# Reading the interface of a minibinder against RimI

The surface our binder covers belongs to RimI, the ribosomal protein S18 acetylase from Flavobacteriaceae. It includes strands flanked by hydrophobic side chains, loops with accessible backbone, and a stretch rich in lysine and arginine. Every structure here is computed, and every binding outcome is inferred from those models, with nothing measured.

Target sequence: MKITYCSSKTEKELVQIVRLQQENLYHNVSNEEKLAEGFLTVEHTLQLLDQMGKVCSHTIAKDEQGNLAGYALSMHPSFKDDIEVLKPLFEVLDPLIAPEEKYMLMGQICVSKNHRKQGVFRGLYAHMKEQLKQEYDTIVTEIDALNNRSMQAHKAVGFEEMARYTANEQEWVVVRMQL

Starting binder, 77 residues: MTHFNFDPAERHLQRRFLRFYFAQDPDLRSDEEMEAFVRAFVDEVIADGDPEVAGLSREEMEALARIFLRVAQNYDF

Folding the sequences together gives this model.
């Protein structure tokens, strides 16, 4: 199966991102269970994804049929006040990142279950890196300290740990990749 | 980086689940395998007598664990 990587351009692609996010979280979960749980704090509204994408396009992966195989969200630091739950992250980053360092956050990376083990995770980051290397110095993200699989996957594509912090009884590992 | 809106008992259960899941790093491919994994996790929590989740029924813990499993399989967080 051939996977194509590109920068997001259309509202249709942003709708596909939202739908994949929903499908990955809620497949076989009743609507009543979704309402009762309210469980994902950072669900990107279509409006927020559009605003973020106008500053820096998101990276998407498509199969030969045009189905979304995965995505990596680009979140410029200027959006730091738009997502309250990320405030502790920015409190850690602000003193650690030199004023002249231009960084882009990877907000969320996701691979469709139907396209796993096809190099989509690596391909998304490879495209994001190529898109950003002329203007940005680094890509930054954070990973749940319990998620060893994600930690190893990020290390394999070139991320290195720069900090750890705890917020809401959850330890986060902040990682940075040089471009 | 995916953040979740869980109350304290749900968050505690989620942290236990992730430790249980990533310690094994399983390759679960069928619905039967996924349900068996969920039941094994909840069996362990109940057997431990964990007071932090005493207000959750087995059914509630299984429903939450299915969500935790789906997230752990599909997201790099």
């Amino acid at each position: 199966m051939k996977i194509t990587y590109c920068s997001s351009k259309t509202e249709k692609e942003l709708v596909q991102i939202v739908r994949l996010q929903q499908e990955n979280l809620y497949h076989n979960v009743s609507n009543e269970e979704k309402l009762a749980e309210g469980f994902l704090t950072v669900e990107h509204t279509l409006q927020l994804l559009d605003q973020m994408g106008k500053v820096c396009s998101h990276t998407i992966a498509k199969d030969e049929q045009g189905n979304l195989a995965g995505y990596a969200l680009s979140m410029h630091p200027s959006f730091k006040d738009d997502i309250e739950v990320l405030k502790p992250l920015f409190e850690v980053l602000d003193p650690l990142i030199a004023p002249e360092e231009k960084y882009m956050l990877m907000g969320q990376i996701c691979v469709s279950k139907n396209h796993r083990k096809q190099g989509v995770f690596r391909g998304l980051y490879a495209h994001m890196k190529e898109q950003l290397k002329q203007e940005y110095d680094t890509i930054v993200t954070e990973i749940d300290a319990l998620n060893n699989r994600s930690m190893q996957a990020h290390k394999a594509v070139g991320f290195e740990e720069m900090a750890r912090y705890t917020a809401n009884e959850q330890e986060w590992v902040v990682v940075r990749m040089q471009l | 980086m995916t953040h979740f809106n869980f109350d304290p008992a749900e968050r505690h259960l989620q942290r236990r689940f992730l430790r249980f899941y990533f310690a094994q790093d399983p390759d679960l491919r069928s619905d039967e395998e996924m349900e068996a994994f969920v039941r094994a996790f909840v069996d362990e929590v109940i057997a431990d007598g964990d007071p932090e989740v005493a207000g959750l029924s087995r059914e509630e813990m299984e429903a939450l664990a299915r969500i935790f499993l789906r997230v752990a399989q599909n997201y790099d967080f």

Each step changes the binder and compares it with the reference, the best design so far.

## 1. N74I

Binder N74, in helix 3, rests against target N24 and hydrogen-bonds to its backbone. Is the effect of N74I on predicted affinity positive, negative, or null?

Prediction: Negative. The variant has no reliable pose. Isoleucine cannot make the side-chain hydrogen bond, a plausible cost.

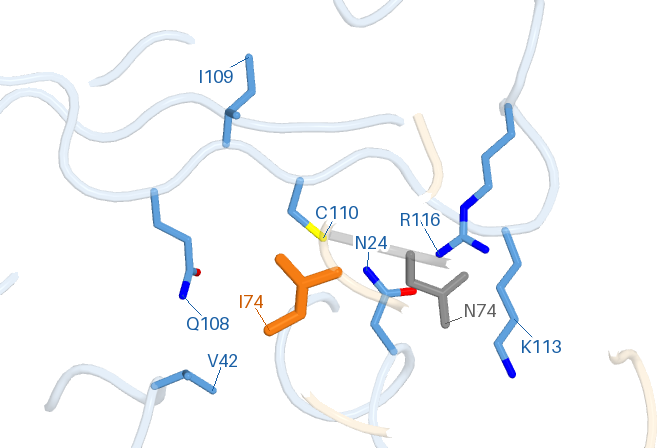
N74I near target N24, C110 and K113, with the old side chain gray, the new one orange and target residues blue. Here and below, any dashes link polar atoms that lie close in one sampled model; the discussion ignores those that don't recur across predictions.

## 2. H3F, N5T, Y21Q

Binder H3 sits against target V85, L86 and W172 and hydrogen-bonds to E142. Binder N5 bonds to the target backbone at G38 and F39, and binder Y21 to target R149. Is the H3F, N5T, Y21Q variant expected to bind better, worse, or the same?

Prediction: Far worse, with no dependable pose. Lost polar contacts may be responsible, but no single change can be blamed.

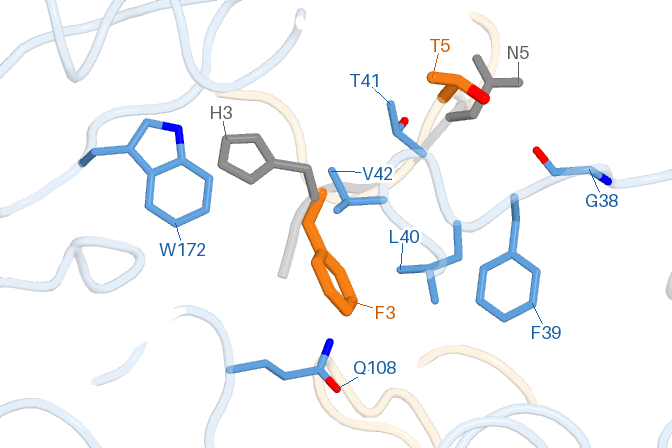
H3F and N5T laid onto the earlier pose, near target G38, F39 and W172.

## 3. R15L

Binder R15, in helix 1, forms a salt bridge with target D144 and lies against L146 and Q170. Say we engineer in R15L. Gain, loss, or no real change in modelled binding?

Prediction: A large loss. The binder cannot be placed with confidence, perhaps because leucine offers none of arginine's polar bonding.

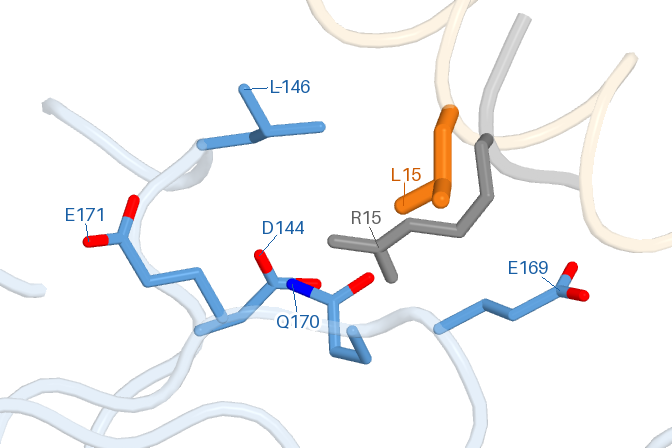
R15L beside target D144, L146 and Q170.

## 4. R15Y, F77N

Target D144 pairs with binder R15 and also shares a backbone hydrogen bond with the binder's terminal F77. Could R15Y with F77N give a tighter predicted hold?

Prediction: No, a much looser hold, and an uncertain pose. Tyrosine also removes the charge at position 15, although F77N may contribute. The start remains our reference.

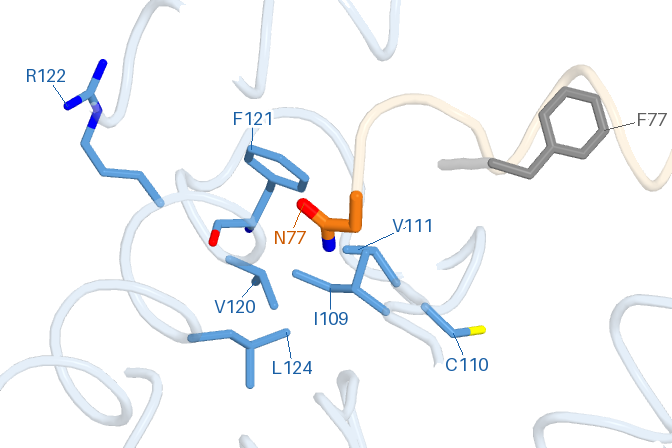
F77N laid onto the earlier pose, near target V111, F121 and R122.

## 5. F6L, Y75M

Binder F6 touches target F39. Binder Y75, in helix 3, sits among target N24, L25, Q108 and C110 and bonds to the backbone of Q21. Is the effect of F6L with Y75M on computed affinity positive, negative, or null?

Prediction: Positive, and both carry forward. L6 has no lasting contact, while M75 settles against target Q21, N24 and L25. Flexible methionine may fit this spot more easily, but the changes are not separated here.

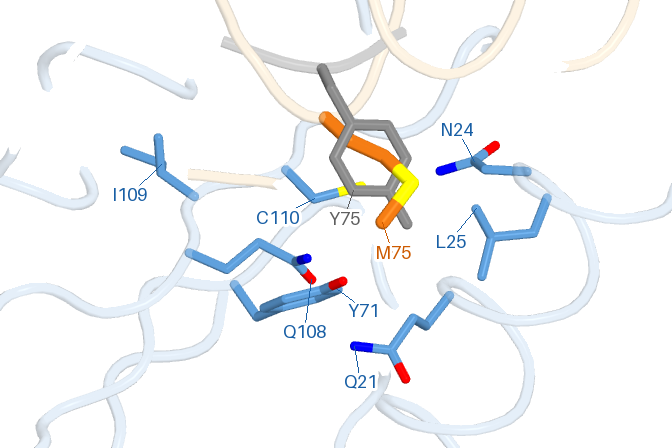
Y75M among target Q21, N24, L25 and C110.

## 6. F22N

Binder F22, in helix 1, lies across target L146, N147 and R149. Is F22N predicted to bind better, worse, or the same as the reference?

Prediction: Better, so N22 stays. It hydrogen-bonds to the backbone of target L146 and touches N148. This largely polar patch seems to suit a small amide more than an aromatic ring.

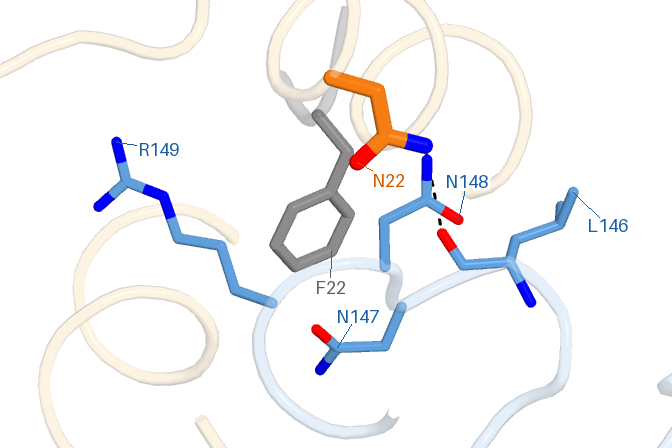
F22N beside target L146, N147, N148 and R149.

## 7. Q73L

Binder Q73, in helix 3, now only grazes target R116. Say we introduce Q73L. Gain, loss, or no real change in predicted binding?

Prediction: No real change, and the reference stands. L73 leans on target R116, but that contact apparently adds little.

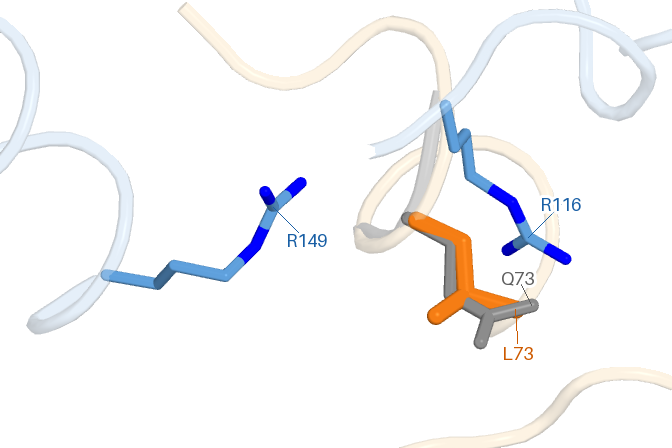
Q73L near target R116 and R149.

## 8. M75Y

In the reference, binder M75 contacts target N24, L25, Q108 and C110. Could M75Y tighten the modelled hold?

Prediction: No, a looser hold, so M75 stays. Tyrosine moves over to target V111, F121 and A153. Binder F77 uses two of those partners in the reference and now loses touch with target S150, so the rings may compete.

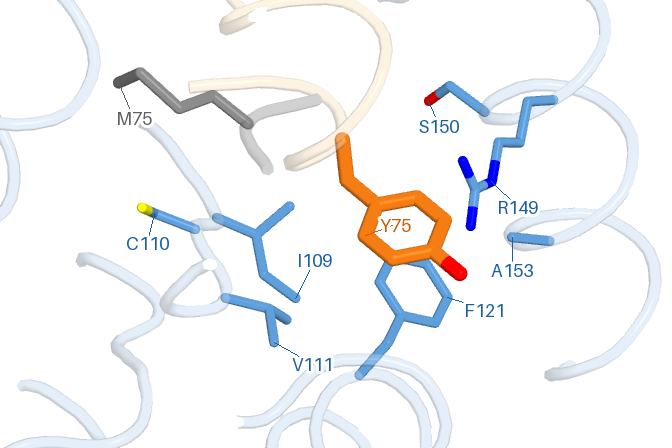
M75Y near target V111, F121 and A153.

## 9. M1N, L28E, E60D

Binder M1 nestles among target L86, L89 and L105. The backbone of binder L28 bonds to target R116, and binder E60 has no regular partner. Is the effect of M1N, L28E and E60D on expected affinity positive, negative, or null?

Prediction: Negative. N1 hydrogen-bonds to target G107, T141 and E142 but leaves the leucines, while binder E28 and D60 make no persistent contact. Lost hydrophobic packing is a likely cost, though it is not isolated.

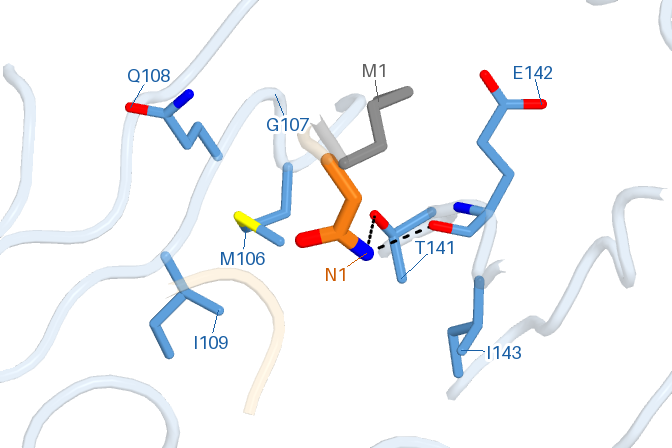
M1N beside target G107, T141 and E142.

## 10. D25K

Binder D25, in a loop, forms a salt bridge with target R149. Is D25K expected to bind better, worse, or the same?

Prediction: About the same, so D25 remains. K25 has no stable partner, but target R149 gains bonds to the binder backbone at A72 and Q73, which may compensate.

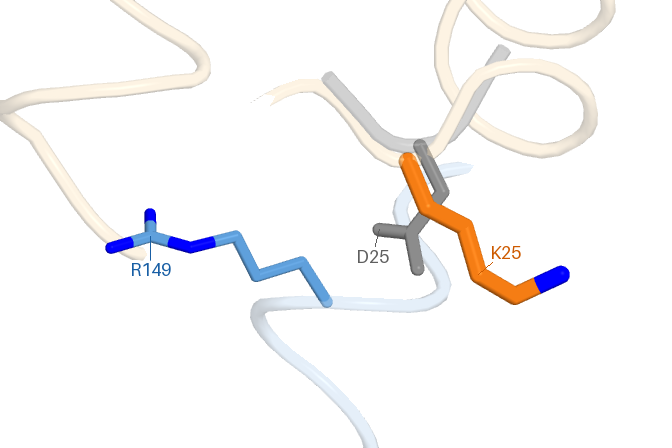
D25K near target R149.

## 11. T2Y, R15F, L18A

Binder T2 hydrogen-bonds to target Q108. Binder R15 and L18 touch target L146, and the arginine here bonds to the backbone of target E169. Say we build in T2Y, R15F and L18A. Gain, loss, or no real change in computed binding?

Prediction: A large loss. Y2 reaches target L25, L40 and Q108, and both F15 and A18 still touch target L146. Yet the pose shifts, and binder N74 loses its bond to target V111. Removing R15 is again a suspect, though not the only one.

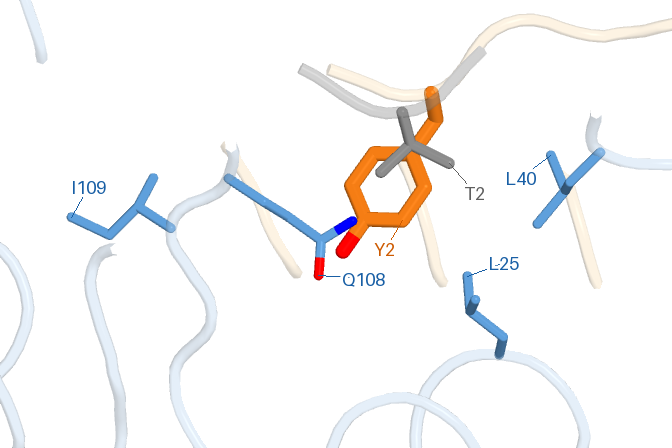
T2Y among target L25, L40 and Q108.

## 12. R19S

Binder R19, in helix 1, just brushes target L146. Could R19S give a tighter predicted hold?

Prediction: No, a much looser hold. S19 makes no lasting contact, and binder R70 and N74 lose hydrogen bonds elsewhere. The local contacts do not explain so large an effect.

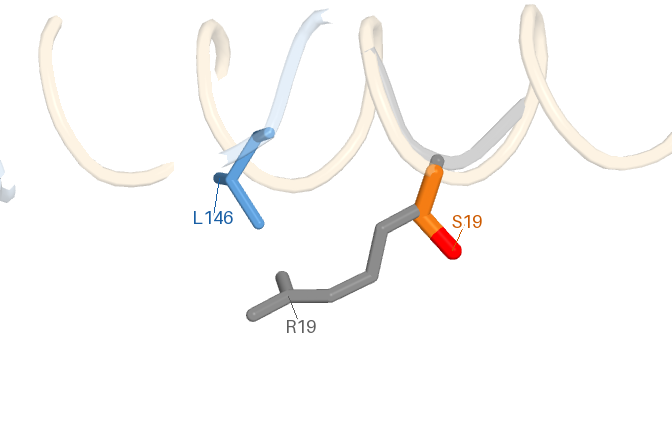
R19S near target L146.

## 13. Q73L, N74L, F77E

Binder Q73 skims target R116, binder N74 bonds to target N24 and V111, and binder F77 rests on target V111, F121 and S150. Is the effect of Q73L, N74L and F77E on predicted affinity positive, negative, or null?

Prediction: Negative. L73 meets target R116 and L74 meets target C110 and V111, while E77 only grazes the target's K117 to R122 stretch. Since Q73L alone is neutral, lost hydrogen bonds at 74 or lost packing at 77 probably matter.

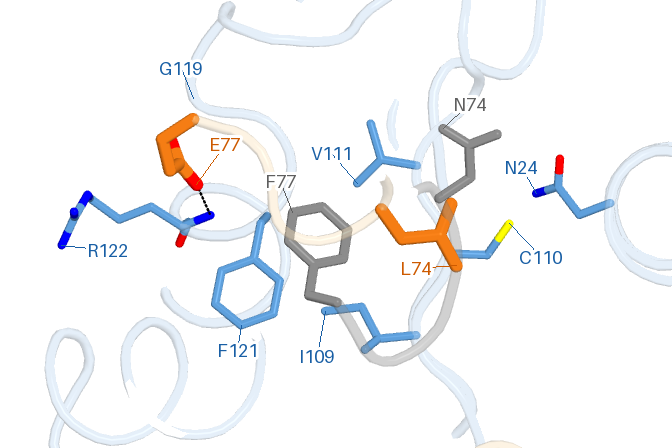
N74L and F77E near target N24, V111, F121 and R122.

## 14. D27K, R70E

Binder D27 lightly touches target K117. Binder R70, in helix 3, lies against target N24 and H27, bonding to the former's backbone. Is D27K with R70E modelled to bind better, worse, or the same?

Prediction: Worse. K27 has no settled contact, and E70 hardly reaches target N24, N28 and K113. The lost arginine contacts, or a lysine placed near target K117, could be responsible.

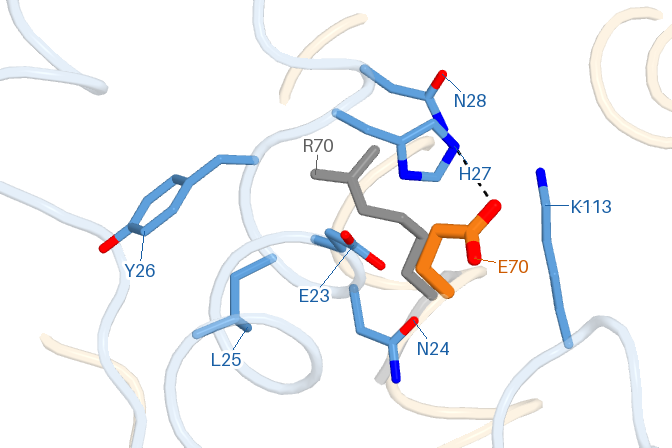
R70E near target N24, H27, N28 and K113.

## 15. Q73L, M75Y, F77D

Binder Q73 is still at the edge of target R116, binder M75 by target L25 and C110, and binder F77 on target V111, F121 and S150. Say we combine Q73L, M75Y and F77D. Gain, loss, or no real change in expected binding?

Prediction: Gain, and all three carry forward. D77 hydrogen-bonds along the target backbone from Q118 to F121 and forms a salt bridge with R122. Y75 lies against target F121, R149, S150 and H154, and L73 against target R116.

Backbone amides beside an arginine make a good home for a carboxylate. Removing the ring at 77 may also free room for tyrosine, which would reconcile this result with step 8. Glutamate makes no such network in step 13, perhaps because it is longer, though its neighbours differ too. The credit belongs to the combination.

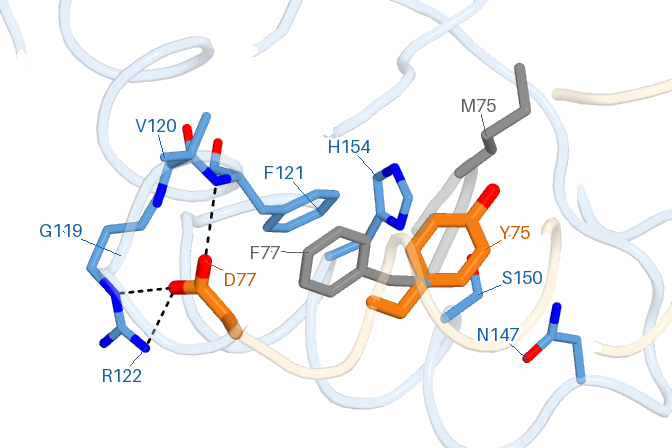
F77D and M75Y near target G119, F121, R122 and H154, with the old binder laid onto the new pose.

## 16. Y21D

Binder Y21, in helix 1, lies along target R149 and hydrogen-bonds to it. Could Y21D tighten the computed hold?

Prediction: Yes, a tighter hold, and D21 joins the reference. It keeps the contact and forms a salt bridge with target R149, while binder D25 gives up its own. The helix may present the charge better than the loop does.

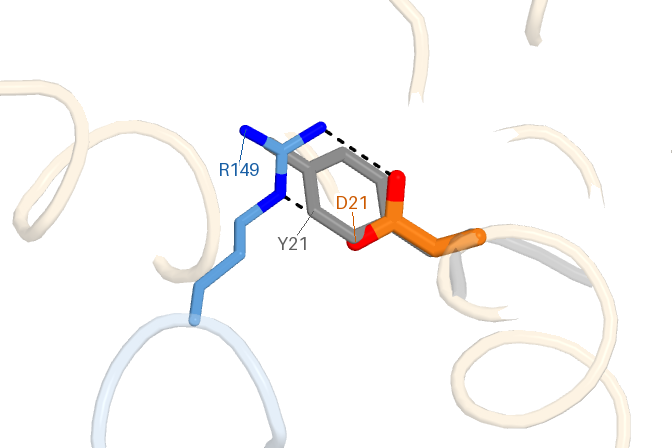
Y21D beside target R149.

## 17. M34E

Binder M34, in helix 2, scarcely reaches target R116. Is the effect of M34E on modelled affinity positive, negative, or null?

Prediction: Null, so M34 stays. E34 forms salt bridges with target K113 and R116, but binder D76 loses its bridges to target R116 and K117. The exchange appears to cancel out.

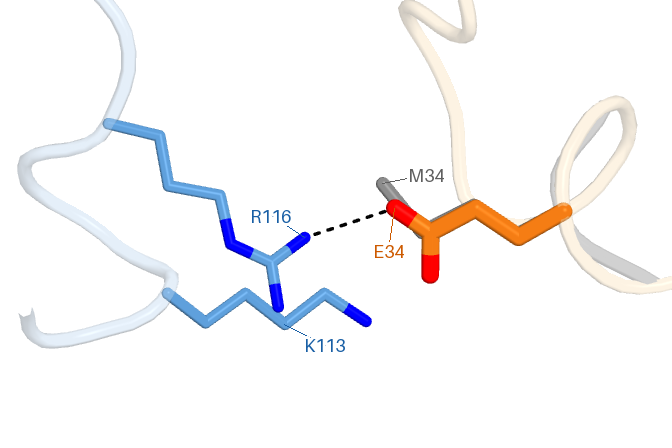
M34E near target K113 and R116.

## 18. T2I, R19E, D76A

Binder T2 rests on target T41, binder R19 brushes target L146, and binder D76 pairs with target R116 and K117. Is the T2I, R19E, D76A variant predicted to bind better, worse, or the same?

Prediction: Worse. I2 touches target L25, and E19 has no steady partner. A76 keeps a backbone bond to target K117 but loses both salt bridges. That may hurt, although step 12 makes position 19 a suspect too.

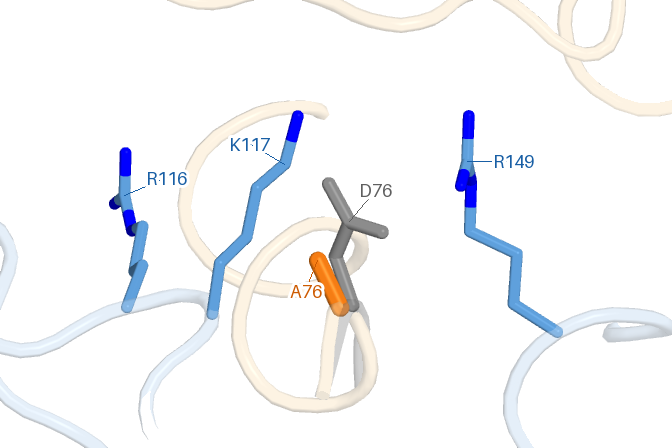
D76A near target R116, K117 and R149.

## What this surface asks of a binder

The best design is that of step 16, with predicted binding far better than the start. It carries F6L, Y21D, F22N, Q73L and F77D, with position 75 back at tyrosine.

Final sequence: MTHFNLDPAERHLQRRFLRFDNAQDPDLRSDEEMEAFVRAFVDEVIADGDPEVAGLSREEMEALARIFLRVALNYDD

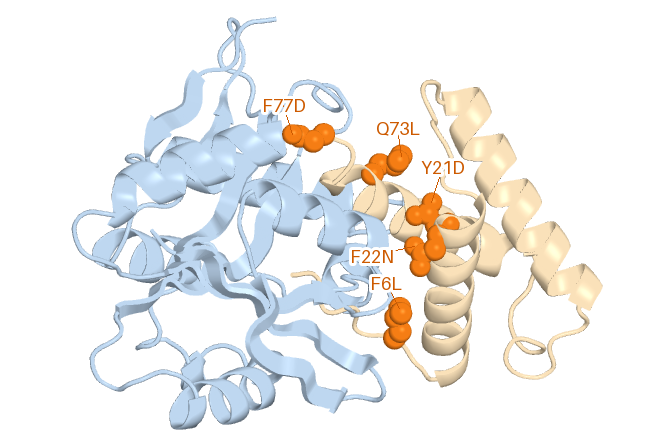
The final complex, with the target pale blue, the binder pale orange and side chains that differ from the start as orange spheres.

At the binder's N-terminus, the predictions favor hydrophobic M1 among the target's leucines and H3 bonded to target E142, though neither is tested alone. Along helix 1, they favor R15 opposite target D144, an acid at 21 for target R149, and a small amide at 22 for the backbone of target L146. They also favor keeping R19, for reasons its contacts leave unclear.

Toward the C-terminus, the favored arrangement has R70 and N74 bonding to target backbone, Y75 against target F121 and H154, and aspartates at 76 and 77 engaging the basic stretch from target R116 to R122. Much of that evidence comes from combined changes.

The predictions argue against replacing R15 or R19, making position 74 hydrophobic, or pairing Y75 with F77. An added salt bridge may bring nothing when it displaces one the binder already makes.